# Editing a nanobody against a DUF4174 domain-containing protein

The surface covered by this nanobody consisted mainly of a short helical stretch of the target and the loop following it, a patch that mixed charged and polar side chains with a phenylalanine and two prolines. The target was a DUF4174 domain-containing protein from Sphingobacteriaceae. Every structure and every verdict on binding came from computation, not from measurement.

Target sequence: MKLFHLLIICFSLNVAIYAQNKDNREVILFYPNNKADIASKQLKILSADLAGLSERQIRIIRVVTNSKDFENYSPLKINPNLFTVVLVGKDGGQKFSSNEIITSAKLYDLIDQMPMRKQEMKGKN

Starting nanobody: QVQLVESGGGLVQAGGSLRLSCAASGFTGRIDTTWWYRQAPGKEREWVAAIDSSDGETWYADSVKGRFTISRDNAKNTVYLQMNSLKPEDTAVYYCNVWERGRGGQLKKYWGQGTQVTVSA

Backbone model:
């Protein structure tokens, strides 16, 4: 049964790779304190369609760039003085960014064209 | 082992200048970005300036724009913060923050020990 144990080890490596993917896509709203109004407007626009967010497994995160929380996001190379909306895929990669407010339709069009999202839609009725 | 050595802090009168240095060594990957942060007594740590190692793009907090300049000496693997027209509000411990990108694209962050800057009225 030594060959069967080697196959189990290979399966364990696949599990480690699988665990790198997140359950959620992230929409991150970066803004300094003096841009909180535009961030609130963006949040309101996206939150108007909770069903569309839930179907696409989207979590909305606010990050004030004048706060300690921003220290964990510096590698995204955003301008911390501006409002920025960033889409991060389940693989942790930045897929989109904008300094302007986006609509839910724009966000969904971006996501629905991604290979991983297309595969998810095949598995749903 | 990775080391970040900060220097150049001290006491200066308002209107004066200081130059902070962050010398980095022991990295096995590429330095991706370098940031200066500061923390004043009783306040959260906040970013001040940043530089991208690949293209030299810089960003400044609005409170320091036009007074502070971040720069990099690639030969010395050292990042500088030139602080001009200093104000008492600039009094803080200044921290260097370096992001290293490994061969697989993974990122690691490192913090220096901090250097005190005190600006007297």
């Amino acid at each position: 049964m030594k060959l069967f144990h080697l196959l189990i080890i290979c399966f364990s490596l696949n599990v480690a790779i699988y665990a790198q993917n997140k359950d959620n896509r992230e929409v991150i709203l970066f803004y300094p304190n003096n841009k909180a109004d535009i961030a609130s407007k963006q949040l309101k626009i996206l939150s108007a369609d909770l069903a569309g967010l839930s179907e696409r497994q989207i979590r909305i995160i606010r990050v004030v760039t004048n706060s300690k929380d921003f220290e964990n996001y510096s590698p995204l190379k955003i301008n911390p003085n501006l409002f920025t909306v960033v889409l991060v895929g389940k693989d942790g990669g930045q897929k989109f960014s904008s300094n302007e407010i986006i609509t839910s339709a724009k966000l969904y069009d971006l996501i629905d064209q991604m290979p991983m999202r297309k595969q998810e839609m095949k598995g749903k009725n | 082992q990775v080391q970040l050595v900060e220097s150049g802090g001290g006491l200066v009168q308002a209107g004066g200048s200081l130059r902070l240095s962050c010398a980095a060594s022991g990295f096995t990957g590429r330095i991706d970005t370098t940031w200066w942060y500061r923390q004043a007594p009783g306040k959260e740590r906040e970013w001040v300036a940043a530089i991208d190692s690949s293209d030299g793009e810089t960003w400044y907090a609005d409170s320091v724009k036009g007074r502070f300049t971040i720069s990099r000496d690639n030969a010395k693997n050292t990042v500088y913060l030139q602080m001009n027209s200093l104000k008492p509000e600039d009094t803080a411990v200044y921290y260097c923050n370096v992001w290293e990108r490994g061969r697989g694209g993974q990122l690691k962050k490192y913090w220096g020990q901090g250097t005190q800057v005190t600006v007297s009225a």

Residues were numbered sequentially along each chain, without an antibody numbering scheme. Each variant was made from, and compared with, the best design so far, called the incumbent.

## Methionine in place of Leu107, asparagine in place of Lys109

With these two CDR3 edits, the variant ranked far worse than the starting design. The binder's Leu107 had rested on target Pro75, and its Lys109 had hydrogen-bonded to target Asn72. The variant could not be placed reliably, so neither edit could be singled out.

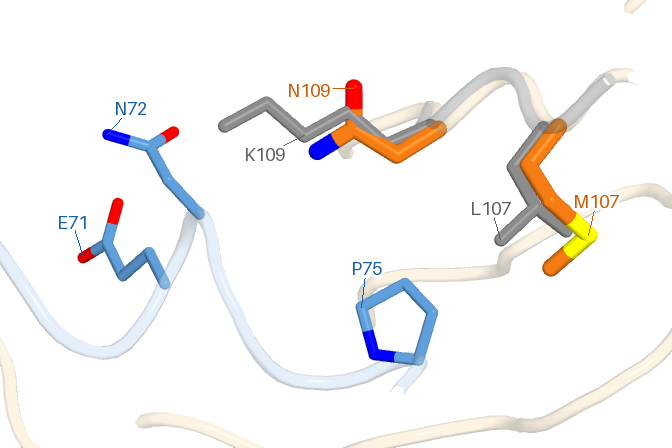
Methionine in place of Leu107 and asparagine in place of Lys109, overlaid on the earlier pose near Glu71, Asn72 and Pro75, with old side chains gray, new ones orange and target residues blue. Each close-up shows one of several predicted models, with close polar atoms joined by dashes; only those that persist from model to model count as bonds in the text.

## Valine in place of Asp52

Valine at this CDR2 position was predicted to bind better, and the variant became the incumbent. Asp52 had formed a salt bridge with target Lys77, whereas valine made no consistent contact. The binder's Trp59, however, now reached target Lys77 and Ile78. Removing the charge may have let the lysine's aliphatic stem settle against the indole ring.

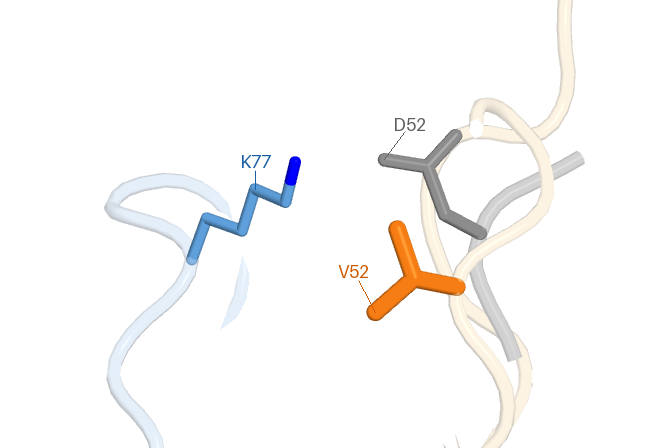
Valine in place of Asp52, with target Lys77.

## Asparagine in place of Trp35, serine in place of Arg101

Computed binding fell sharply with these edits to CDR1 and CDR3. The binder's Trp35 had lain against target Phe70, Ser74 and Pro80 and hydrogen-bonded to Ser74, while Arg101 had only grazed Pro75. No dependable pose emerged. Losing the broad ring was the likelier cause, although the edits were not separated.

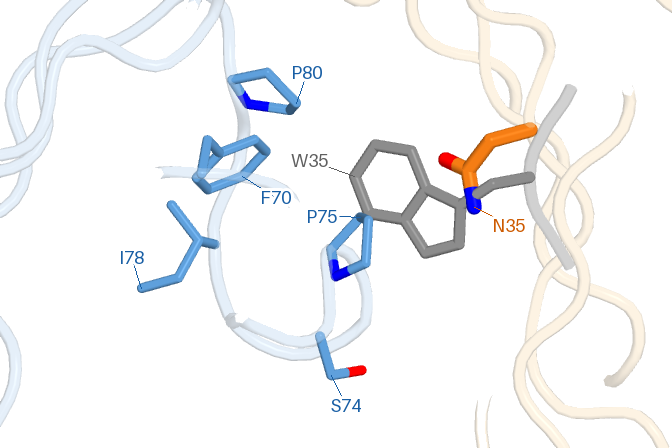
Asparagine in place of Trp35, with target Phe70, Ser74 and Pro80.

## Alanine in place of Trp35

This single edit ranked far worse and left the binder's placement uncertain. A methyl group could neither span target Phe70, Ser74 and Pro80 nor supply a hydrogen bond, which suggested that the tryptophan anchored the junction of helix and loop.

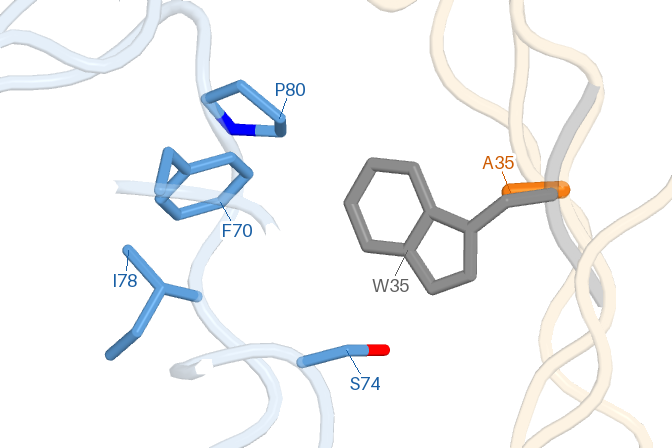
Alanine in place of Trp35, overlaid on the earlier pose beside target Phe70, Ser74 and Pro80.

## Phenylalanine in place of Trp59

The modelled interface deteriorated severely with phenylalanine here. Trp59, in CDR2, had covered the target loop from Lys77 to Pro80, and the variant had no credible pose. Aromatic character alone was apparently insufficient, perhaps because one ring offered too little surface.

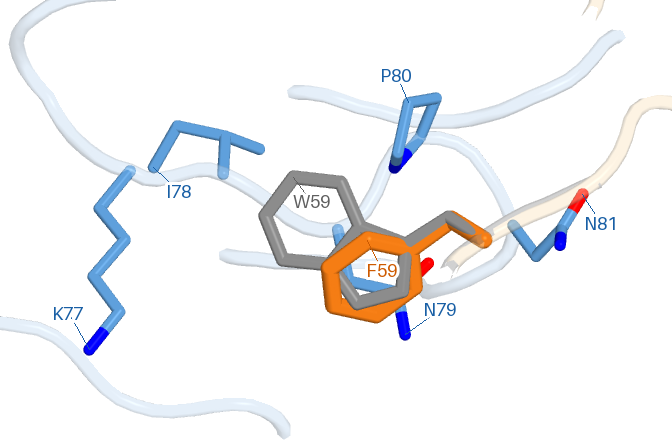
Phenylalanine in place of Trp59, overlaid on the earlier pose beside target Lys77 to Asn81.

## Valine in place of Thr34, arginine in place of Lys109

These edits left computed binding essentially unchanged, and the incumbent stayed. Position 34 in CDR1 had no lasting target contact with either side chain. Arg109 kept the hydrogen bond to target Asn72 and added one to the backbone of Glu71, without evident benefit.

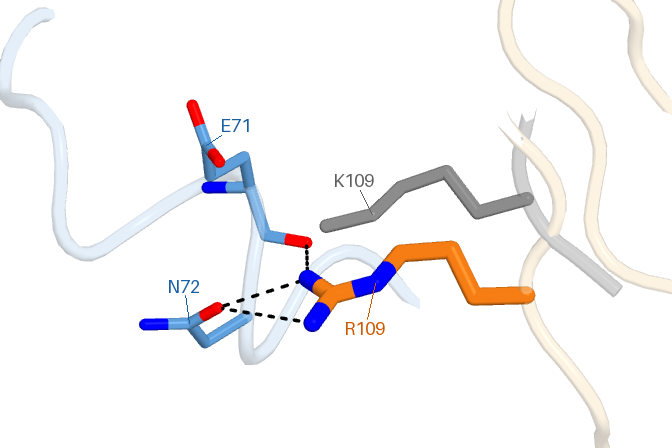
Arginine in place of Lys109, with target Glu71 and Asn72.

## Alanine in place of Ser53, tyrosine in place of Leu107

The variant ranked better, and both edits were carried forward. Position 53 in CDR2 stayed clear of the target, while Tyr107, like leucine, lay against target Pro75. Aromatic faces stack well on proline rings, a plausible explanation, but the alanine may also have contributed.

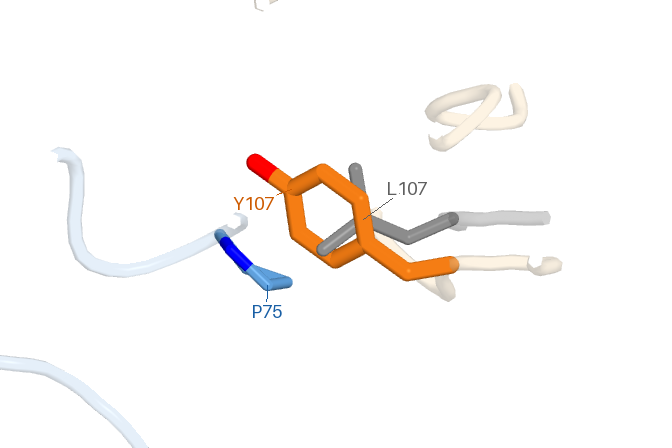
Tyrosine in place of Leu107, with target Pro75.

## Aspartate in place of Thr33, isoleucine in place of Trp35

This CDR1 pair was predicted to bind much worse. Thr33 had only brushed target Ser74 and Lys77, and the variant gave no trustworthy pose. Isoleucine was hydrophobic but lacked tryptophan's flat face and hydrogen-bond donor; the aspartate's share remained unknown.

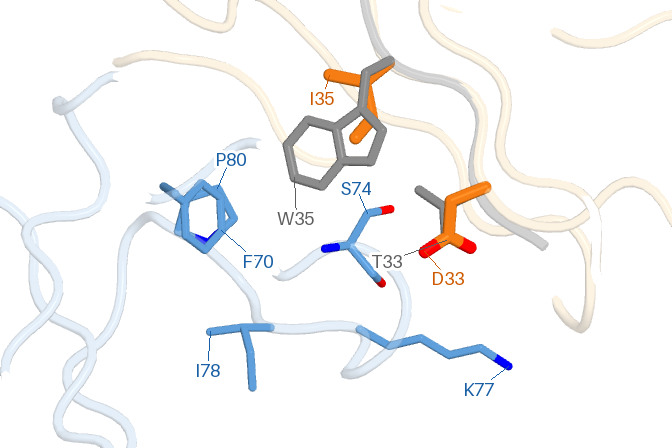
Isoleucine in place of Trp35 and aspartate in place of Thr33, overlaid on the earlier pose near target Phe70, Ser74, Lys77 and Pro80.

## Serine in place of Thr33

Computed binding went down with serine alone. Ser33 gained a hydrogen bond to target Ser74, while target Lys77 lost contact with the binder's Asp32 and met Val52 instead. Threonine's methyl group may have helped shape CDR1, an effect the new bond did not offset.

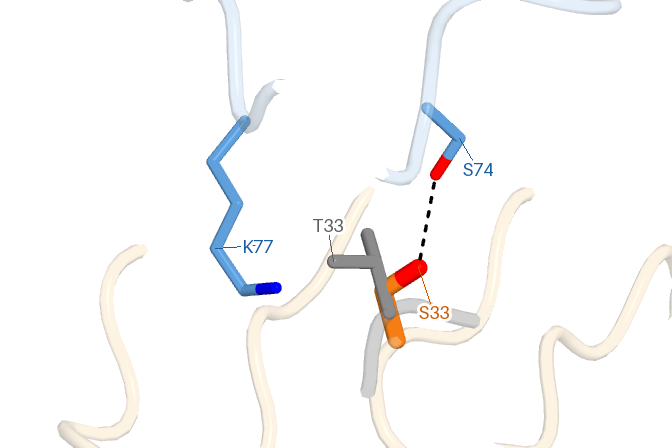
Serine in place of Thr33, with target Ser74 and Lys77.

## Arginine in place of Asp32, asparagine in place of Tyr107

Together these edits ranked far worse. Arg32 hydrogen-bonded to the backbone of target Pro75 instead of touching Lys77, which now contacted the binder's Val52 and paired with its Asp55. Asn107 still touched Pro75, but Trp35 lost its bond to target Ser74. Either a positive charge near the lysine or a small polar partner for the proline could have been responsible.

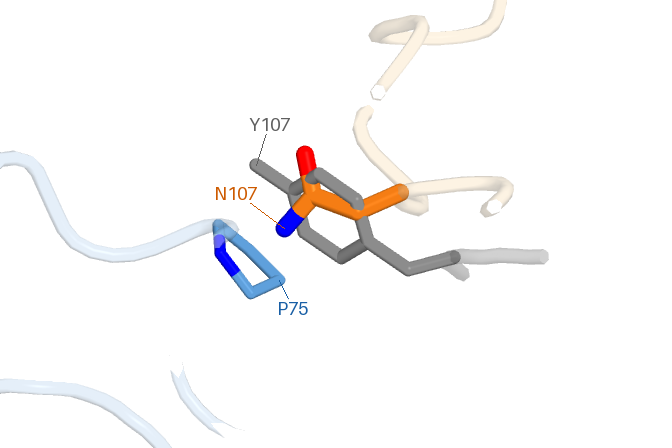
Asparagine in place of Tyr107, with target Pro75.

## Glutamate in place of Arg101

This charge reversal in CDR3 was predicted to bind better and became the incumbent. Neither side chain held a contact with the target, so contacts did not explain the gain. A longer-range attraction to the target's lysines was one possibility.

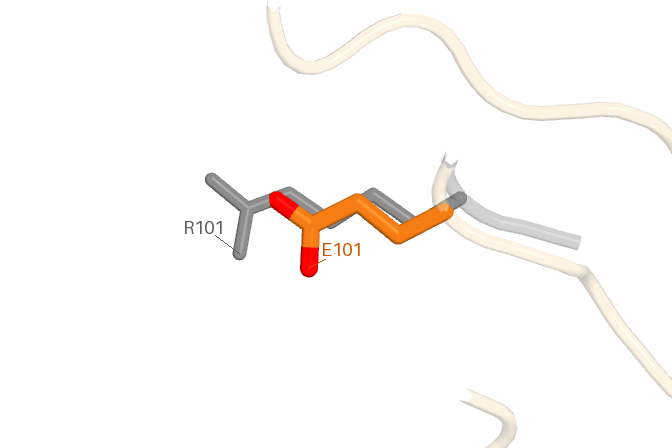
Glutamate in place of Arg101, with no target residue near enough to draw.

## Aspartate in place of Ser54, threonine in place of Glu57

The modelled interface improved with these CDR2 edits, and both were kept. Faint contacts of Ser54 with target Lys77 and of Glu57 with target Asn79 disappeared. The pose shifted, and the binder's Val52 came against Lys77. The benefit seemed indirect and could not be assigned to either edit.

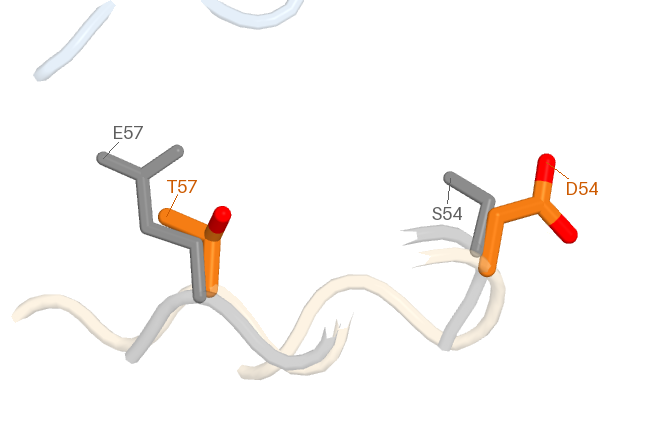
Threonine in place of Glu57 and aspartate in place of Ser54, with the old binder overlaid on the new pose and no target residue near enough to draw.

## Glutamine in place of Trp35, arginine in place of Lys108

Computed binding dropped steeply, and the binder could not be positioned with confidence. Lys108 in CDR3 had scarcely reached target Asn14. Glutamine could donate a hydrogen bond but could not reproduce the indole's packing on target Phe70 and Pro80, the more probable source of the loss.

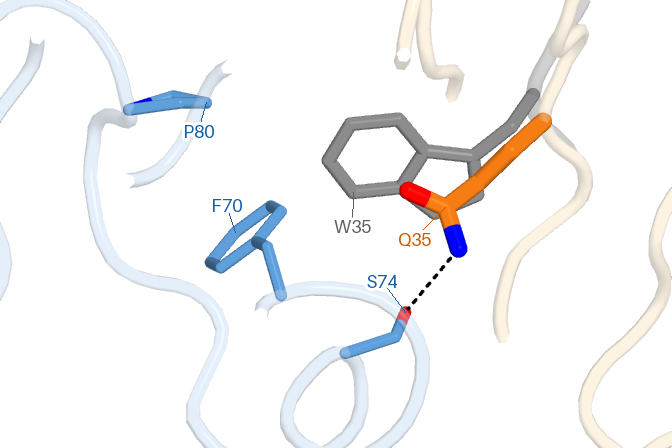
Glutamine in place of Trp35, with target Phe70, Ser74 and Pro80.

## Lysine in place of Trp59, leucine in place of Lys108

This variant ranked far below the incumbent and had no reliable pose. Lysine replaced the ring covering the target loop with a flexible, positive chain near target Lys77. That probably mattered more than the edit at peripheral position 108.

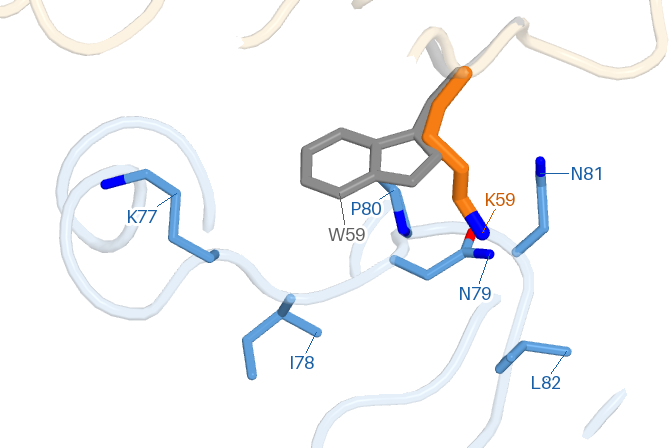
Lysine in place of Trp59, overlaid on the earlier pose beside target Lys77 to Leu82.

## Threonine in place of Val52, alanine in place of Tyr107

The pair was predicted to bind far worse. Thr52 lost valine's contact with target Lys77, and Ala107 hardly reached Pro75. In the shifted pose, the binder's Glu44 bonded to the backbone of target Lys68 and its Trp47 met Phe70, but Trp35 lost its bond to Ser74. Both edits removed nonpolar surface, so either could have contributed.

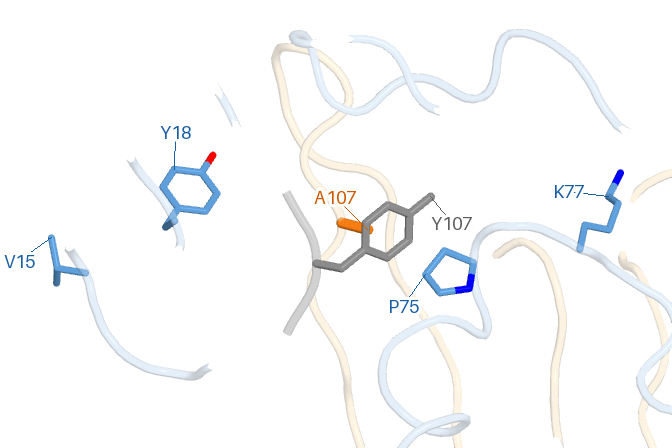
Alanine in place of Tyr107, with target Val15, Tyr18, Pro75 and Lys77.

## Tyrosine in place of Trp59, arginine in place of Lys109

The modelled interface deteriorated greatly. Tyr59 kept target Asn79 and Pro80 but lost Lys77 and Ile78. Arg109 bonded to target Asn72 and the Glu71 backbone but gave up lysine's contact with Val15. The pose moved, with the binder's Trp47 bonding to the backbone of target Thr65. Because arginine had been tolerated earlier, the smaller ring was the stronger suspect.

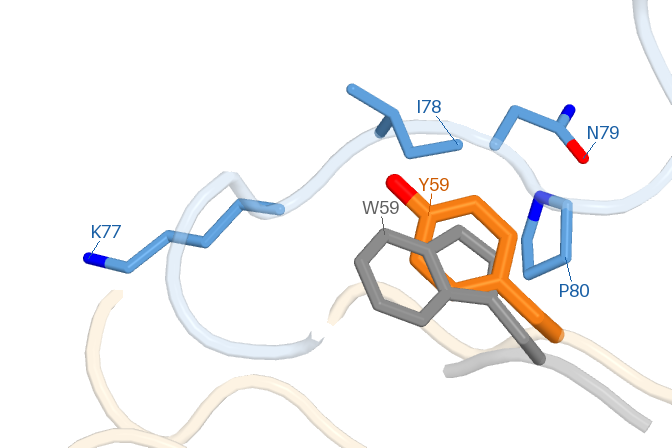
Tyrosine in place of Trp59, with target Lys77, Ile78, Asn79 and Pro80.

## The best design and what the target favored

The best design carried Val52, Ala53, Asp54, Thr57, Glu101 and Tyr107. It ranked far better than the start, and its interface was predicted with confidence.

Final nanobody: QVQLVESGGGLVQAGGSLRLSCAASGFTGRIDTTWWYRQAPGKEREWVAAIVADDGTTWYADSVKGRFTISRDNAKNTVYLQMNSLKPEDTAVYYCNVWEEGRGGQYKKYWGQGTQVTVSA

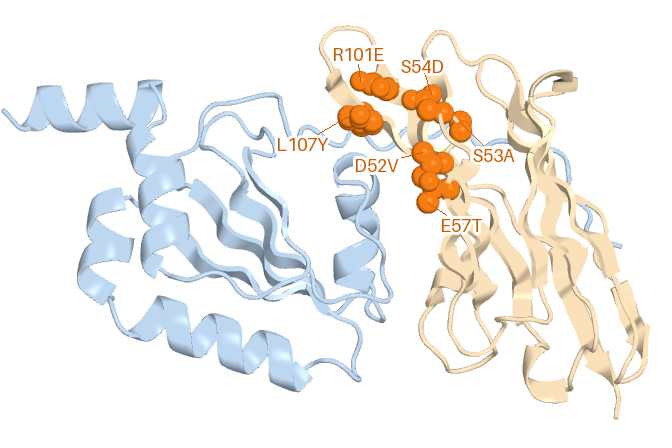
The final complex, with the target pale blue, the binder pale orange and side chains that differ from the start as orange spheres.

Above all, the predictions favored two binder tryptophans: Trp35 against target Phe70, Ser74 and Pro80, and Trp59 along Lys77 to Pro80. Every variant replacing either ranked far worse, even with another aromatic at 59. Target Pro75 appeared to suit a large ring at binder position 107, and Lys77 a nonpolar valine at 52 with a salt bridge from Asp32. Threonine was preferred to serine at 33, glutamate to arginine at 101, and either lysine or arginine could bond to target Asn72 from 109.

Unedited binder residues completed the modelled interface, although their requirements went untested: Tyr37, Arg45 and Trp111 at target Glu71, Trp47 and Tyr60 at Asn81, and Trp99 on the helix. The predictions argued against shrinking the anchoring rings and, less certainly, against positive charge near target Lys77 or trading nonpolar packing for extra hydrogen bonds.